# Editing a minibinder against a bacterial acyl-CoA thioesterase

The starting design is a 64-residue minibinder that lays its β-sheet across strands and loops of a bacterial YbgC/FadM family acyl-CoA thioesterase. All structures and effects on binding here are computed, not measured, and reflect how a structure prediction model judges the interface.

Target sequence: MARQDYRFFHPFRVRYSEIDAQSVVFNAHYLTYFDTAITEFFRHLGYDHQGYVKRTGKDFHLVKSLVLYEKPILFDAEIEVGVRIEKIGRSSITFALAIFAKGEETRYCTGEIVWVNTDQTTHKPEPVDNEFLELFETFETVKK

Starting binder: GYHIVLEFQVSPNTRILYMFDENDELYHGEADKKTGLIEIYSDDDNLVEILPFTEETMRELRQP

This is the structural model for those sequences.
Amino acid sequence: MARQDYRFFHPFRVRYSEIDAQSVVFNAHYLTYFDTAITEFFRHLGYDHQGYVKRTGKDFHLVKSLVLYEKPILFDAEIEVGVRIEKIGRSSITFALAIFAKGEETRYCTGEIVWVNTDQTTHKPEPVDNEFLELFETFETVKK
Amino acid sequence: GYHIVLEFQVSPNTRILYMFDENDELYHGEADKKTGLIEIYSDDDNLVEILPFTEETMRELRQP
């Protein structure tokens, strides 16, 4: 996915603590970058997921993470994580993510995250919250 | 085939399974020792397959 395929980005500056023995970002931190960016995407939509969980006892479980390491990320790089939703099933959300150099087309990484909404007691799948769907639809229909 | 990515033991007799097929489509399974069956549902919540709830079947489903 090219930079122009994304409308939401969350910036990071790579810290020394994120660097491995090969002087590049250690692979586990990519998942933290993705999760943080998705959290900020929910905030950008105005969706109160914590409130939903507390009210309903339903929450997302991660069922797939895909990270493709295309170009190493160095200490002190300024990066942006693009977040988009590729599809929404009845109970699932598929996020497409990519990491770019800030403001540039250089792509370090692409990824996919799949969440399933479940009842925390029965662990059965539950429909994605209608309020989320409405907020996401509004986001999708607003022109840049 | 299906491969399991997440399992929950809900009660002594019941497991809930989350699986992908070869096309990366998501399914869930309800495995029940009392019936001896695994009922597999699509993401649209339609029953699409019934398998025996046996150690052999579970071993096969755990293969990627």

The binder's first strand runs past target V63, H61, H123 and T122. Its second and third strands cover a largely nonpolar surface that includes target V114, V116 and P125. Around this patch, binder D24, E25 and E30 form salt bridges with target K64, K87 and K124, respectively, while binder D43 and D45 meet the target loop from G89 to S92.

Each design is made from, and compared with, the best one so far, called the parent. Edits always refer to binder residues.

## 1. F8→N, F20→E, D45→Q

In the parent, F8 rests against target H61 and H123, F20 covers target V63, K64 and V114, and D45 touches target R90. The design is predicted to bind far more weakly, and no reliable binding arrangement emerges. Replacing two aromatic rings with polar groups probably strips away needed nonpolar surface, though the edits cannot be judged separately.

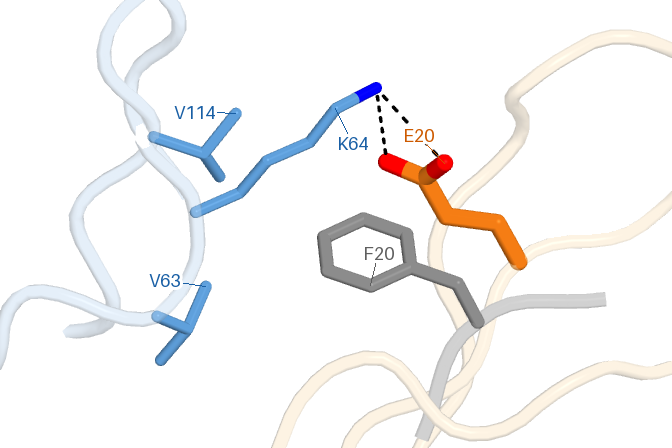
F20→E beside target V63, K64 and V114, with the old side chain in gray, the new one in orange and target residues in blue. Only one of the repeated predictions is pictured each time, with dashes for its possible hydrogen bonds; the description keeps to bonds found in a majority of the models.

## 2. L6→Y, Y18→F

L6 lies against target H61. Y18 contacts target V116, T118 and P125 and hydrogen-bonds to the backbone of target H123. The modelled interaction gets weaker, so the parent stays.

Y6 still meets target H61. F18 touches target V63, V116 and P125 but makes no hydrogen bond, and binder L26 loses contact with target V116. The missing hydroxyl is a plausible cause, although extra bulk at position 6 may contribute.

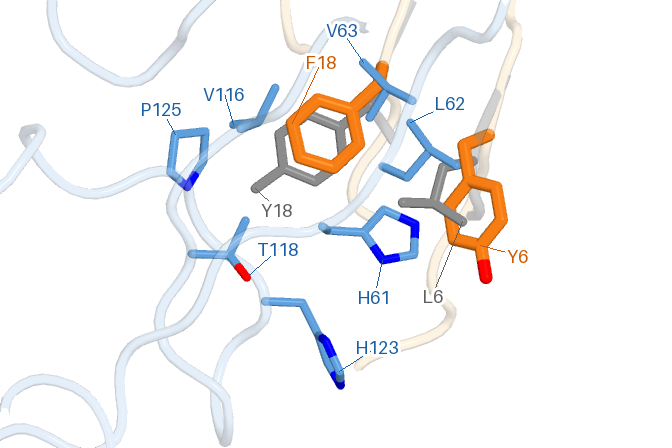
Y18→F and L6→Y, with target residues including H61, V116, T118, H123 and P125.

## 3. F8→Y, F20→Q, E25→A

F8 sits by target H61 and H123, F20 lies over target V63, K64 and V114, and E25 pairs with target K87. These edits are expected to reduce affinity sharply and are dropped. The binder can no longer be placed with confidence. Alanine cannot keep the salt bridge, and glutamine is probably a poor partner for the target's valines.

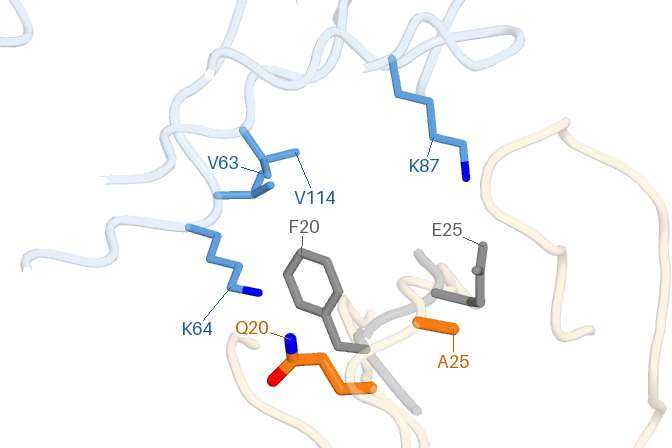
F20→Q and E25→A near target V63, K64, K87 and V114.

## 4. L26→V, E30→D, D44→A

L26 leans on target V116, E30 forms a salt bridge with target K124, and D44 only grazes target R90. The combination is expected to hurt, and the parent is kept.

D30 preserves the salt bridge, and A44 remains at the fringe. V26, however, only brushes target V114 and V116, which suggests that valine is too short to fill this space.

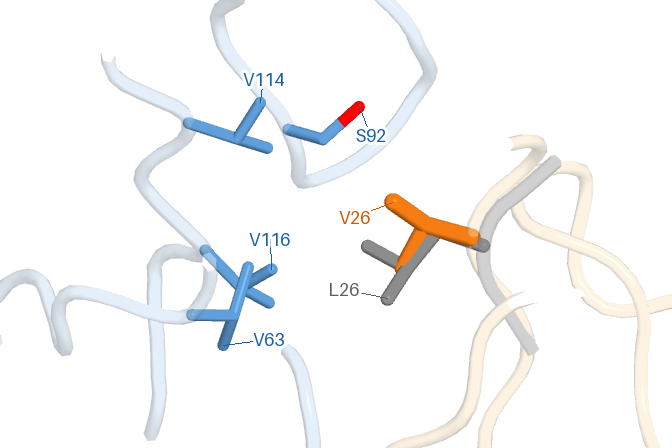
L26→V with target V63, S92, V114 and V116.

## 5. L6→Y, F20→W

Both edits enlarge a side chain: L6 beside target H61, and F20 against target V63, K64 and V114. Predicted binding is much weaker, and neither edit is kept. With no trustworthy model of the complex, crowding is only a guess, and either ring could be responsible.

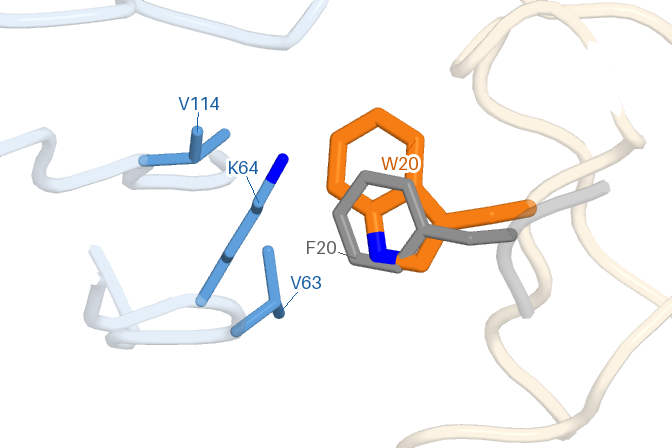
F20→W next to target V63, K64 and V114.

## 6. V10→N, H28→W, S42→D

V10 touches target T122 and H123, H28 rests on target P125, and S42 has no lasting contact with the target. This design is predicted to bind more tightly and becomes the parent.

N10 hydrogen-bonds to the backbone of target T122 and to target H123. W28 spreads over target K124 as well as P125. D42 stays out of contact, but binder D45 gains a salt bridge with target R90. An amide plausibly suits the loop's exposed polar groups, while a broad indole can cover both proline and the hydrocarbon part of lysine. Either could account for the gain.

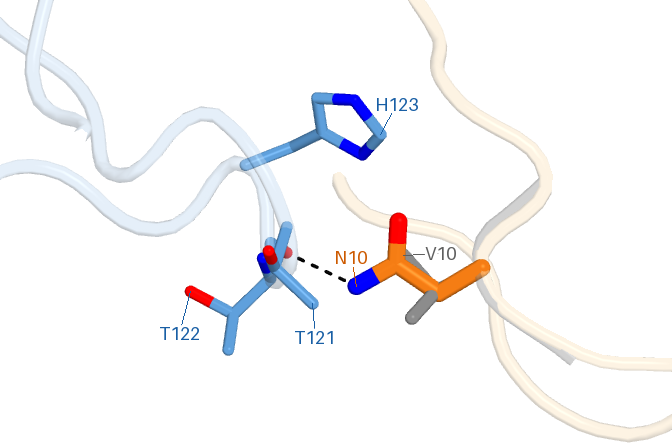
V10→N beside target T121, T122 and H123.

## 7. N10→L, W28→H, E49→K

N10 hydrogen-bonds to target T122 and H123, W28 covers target K124 and P125, and E49 makes no regular contact. The modelled interaction weakens, so the parent stands.

L10 touches target T122 without hydrogen bonding, and H28 reaches only target P125. Those losses seem to outweigh a new backbone hydrogen bond between binder D43 and target R90.

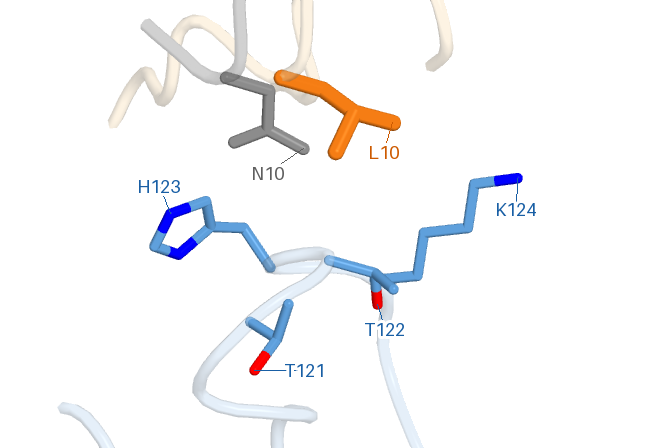
N10→L along the target loop from T121 to K124.

## 8. F8→T, Y18→Q

F8 contacts target H61 and H123, while Y18 spans target V116, T118 and P125 and bonds to the H123 backbone. A large loss of affinity is expected, and the edits are discarded.

T8 retains only target H123, and Q18 touches only target V63. Binder L6 also parts from target H61, and binder N10 loses its hydrogen bonds. The two rings may therefore help seat their neighbors, as well as burying surface themselves.

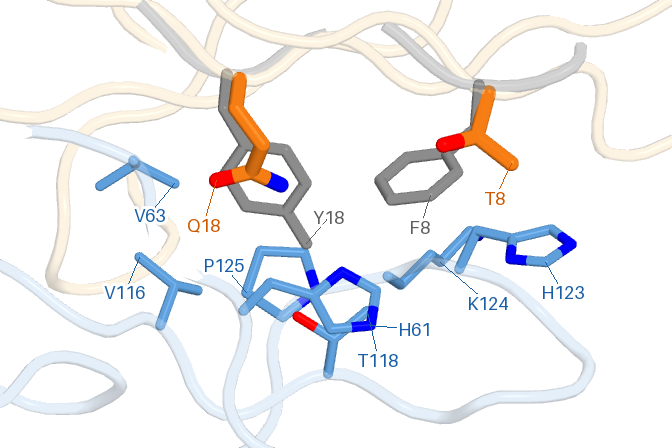
Y18→Q and F8→T among target residues including H61, V63, V116, H123 and P125.

## 9. F20→L, D43→E

In this parent, F20 touches target V63 and K64, and D43 hydrogen-bonds to target S92. The pair of edits is expected to enhance affinity, and both are carried forward.

L20 keeps contact with target K64, which binder D24 now also presses against. E43 lies against target G89 and hydrogen-bonds along the backbone of target R90, S91 and S92, and to the serine side chains. The extra methylene probably lets the carboxylate reach into this loop. Leucine's own effect is not isolated, but position 20 evidently need not be aromatic.

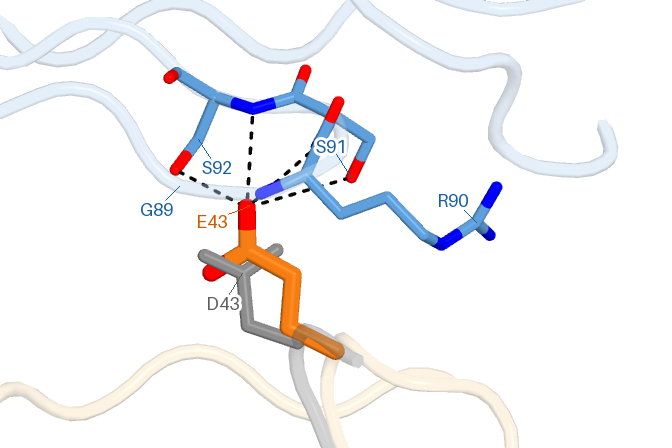
D43→E at target G89, R90, S91 and S92.

## 10. N10→Q, E43→H

N10 bonds to target T122 and H123, and E43 engages the target loop from G89 to S92. The design is predicted to bind much more weakly and is set aside.

Q10 keeps the bond to the target T122 backbone but loses target H123. H43 scarcely reaches target R90. Histidine cannot accept hydrogen bonds from several directions as a carboxylate can, which likely explains much of the loss.

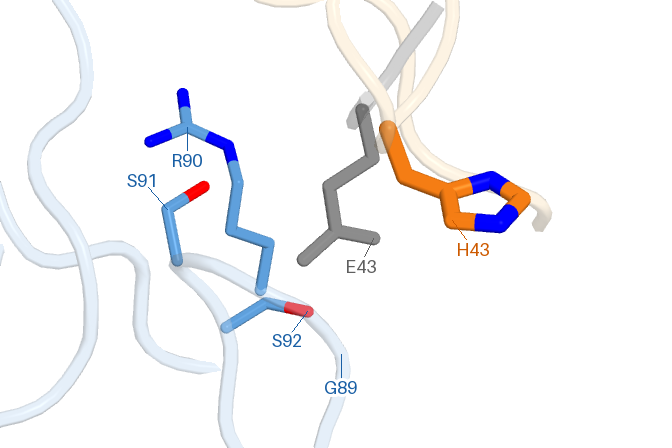
E43→H by the target loop from G89 to S92.

## 11. L6→T, R15→Q, D45→G

L6 now touches target H61 and V63, R15 has no persistent contact, and D45 pairs with target R90. The modelled interaction gets stronger, making this design the parent.

T6 both touches and hydrogen-bonds to target H61. Binder Y18 gains contact with target H61 and a hydrogen bond to target T118, and the backbone of binder N23 bonds to target K87. Neither Q15 nor G45 holds on to the target, so the salt bridge to target R90 is gone, and binder E43 gives up some hydrogen bonding. A small hydroxyl-bearing residue beside histidine may more than repay these losses, though the credit belongs to the whole set.

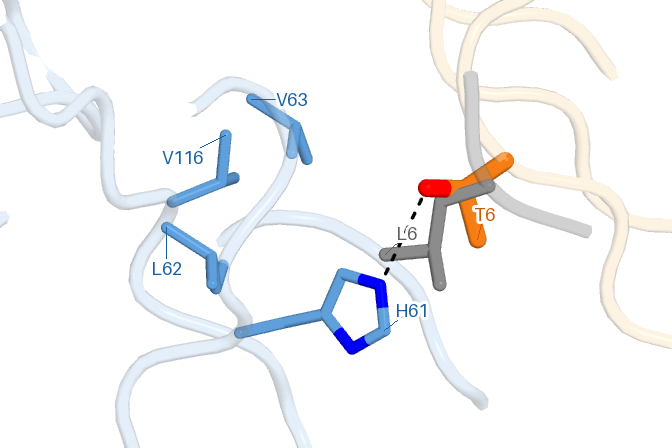
L6→T with target H61, L62, V63 and V116.

## 12. E22→K, W28→H, E39→K

Neither glutamate steadily contacts the target, whereas W28 lies across target K124 and P125. The edits are expected to hurt greatly, leaving the parent in place.

H28 touches only target P125. Binder Y18 loses target H61 and its bond to T118, and binder L20 leaves target K64, although binder E30 and E43 gain some contact. The smaller ring is one suspect, and added positive charge may also be unwelcome near this lysine-rich site.

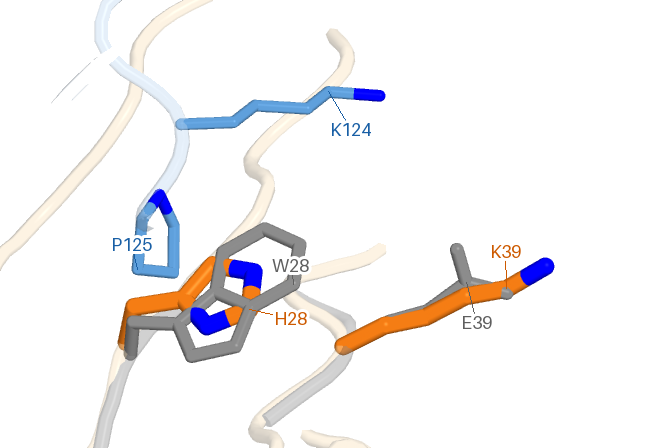
W28→H and E39→K, shown with target K124 and P125.

## 13. S11→G, L17→I, F53→Y

None of these residues has a stable contact with the target. Predicted binding is essentially unchanged, and the parent is retained. The replacements also stay out of contact. Binder Y18 and D24 no longer press against target H61 and K64, respectively, apparently at little cost.

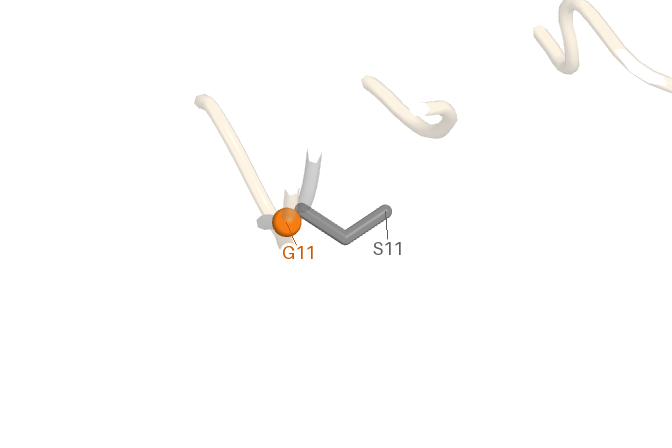
S11→G, with no target residue near enough to be drawn.

## 14. V5→M, D24→R, L26→F

V5 rests on target V63 and L26 on target V116. D24 pairs with target K64 and bonds through its backbone to target K87, but also sits near the like-charged target E112. The modelled interaction becomes far weaker, and the edits are dropped.

M5 only skims target V63, while F26 touches target V63 and V116. R24 stays against target K64 without a salt bridge. Binder N23 loses its bond to target K87, and binder E43 no longer leans on target R90. Putting a positive charge beside lysine is a likely cost, though the two larger nonpolar residues may also shift the fit.

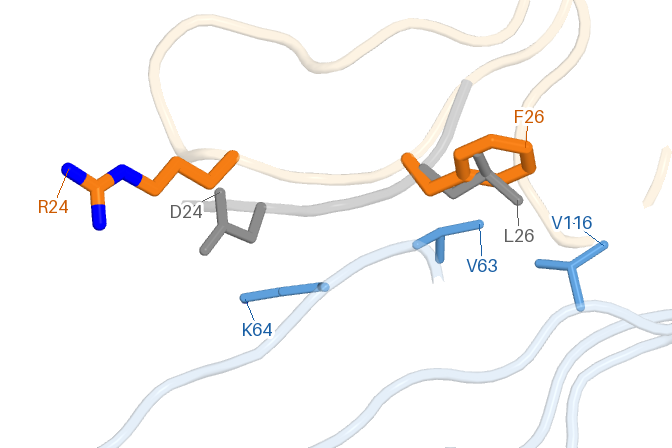
D24→R and L26→F near target V63, K64 and V116, with the old binder laid onto the new pose.

## 15. L17→I, W28→H

L17 makes no sustained contact, and W28 covers target K124 and P125. This design is predicted to bind far more weakly, so the parent remains.

I17 stays out of contact, and H28 again meets only target P125. Binder Y18 loses target H61 and its bond to T118, and binder N23 loses target K87, while binder E43 regains a bond to target S91. Because L17→I is tolerated in design 13, the loss of tryptophan is the probable cause.

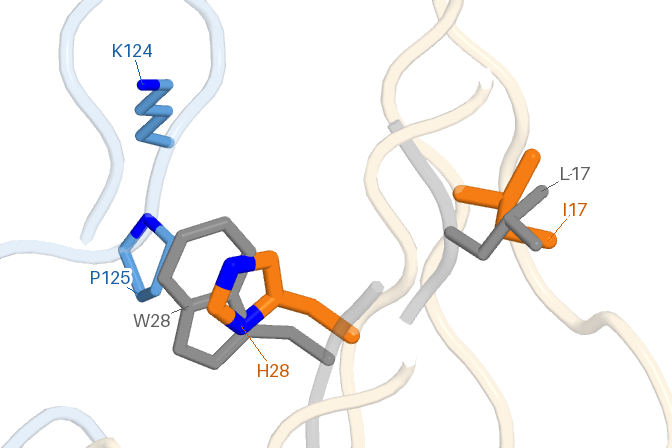
W28→H and L17→I, shown with target K124 and P125.

## 16. W28→D, E43→W

W28 lies on target K124 and P125, and E43 hydrogen-bonds along target R90 to S92. The edits are expected to reduce affinity severely and are not kept. No dependable placement of the binder is found. Plausibly each site receives unsuitable chemistry: a small acid where a broad ring fits, and a bulky ring where a carboxylate fits.

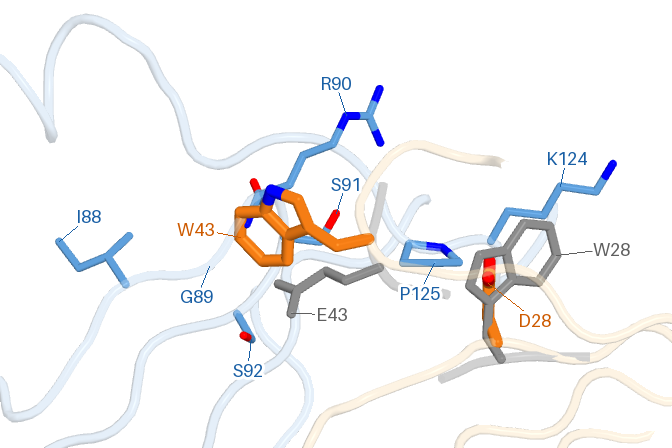
E43→W and W28→D with target I88 to S92, K124 and P125, the variant laid onto the parent's pose.

## The final design and what this target favors

The best design overall is design 11, which carries L6→T, V10→N, R15→Q, F20→L, H28→W, S42→D, D43→E and D45→G. Its interface is confidently modelled, and it is predicted to bind far more tightly than the start.

Final binder: GYHIVTEFQNSPNTQILYMLDENDELYWGEADKKTGLIEIYDEDGNLVEILPFTEETMRELRQP

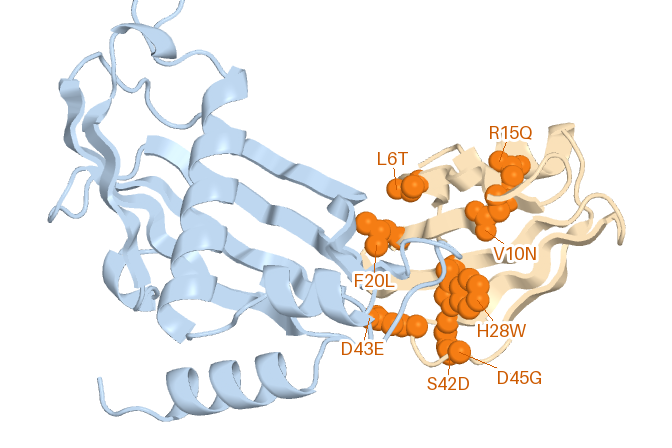
The final complex, with the target in pale blue, the binder in pale orange and side chains that differ from the start as orange spheres.

Since every design combines edits, preferences at single positions are inferences. The predictions favor a binder with an aromatic and nonpolar center: F8 against target H61 and H123, Y18 with its hydroxyl near target T118 and H123, L26 reaching target V116, and especially W28 across target K124 and P125. Position 20 accepts leucine or phenylalanine.

Around that center, they favor polar side chains of suitable length: threonine at 6 for target H61, asparagine at 10 for target T122 and H123, and glutamate at 43 for the target loop from G89 to S92. Acids at binder positions 24, 25 and 30 complement the target's lysines, whereas the salt bridge from position 45 appears dispensable.

The predictions disfavor designs that shrink the binder's central residues at 8, 18, 26 or 28, put tyrosine at 6, place a polar residue or tryptophan at 20, reverse the charge at 24, or replace the carboxylate at 43 with a ring.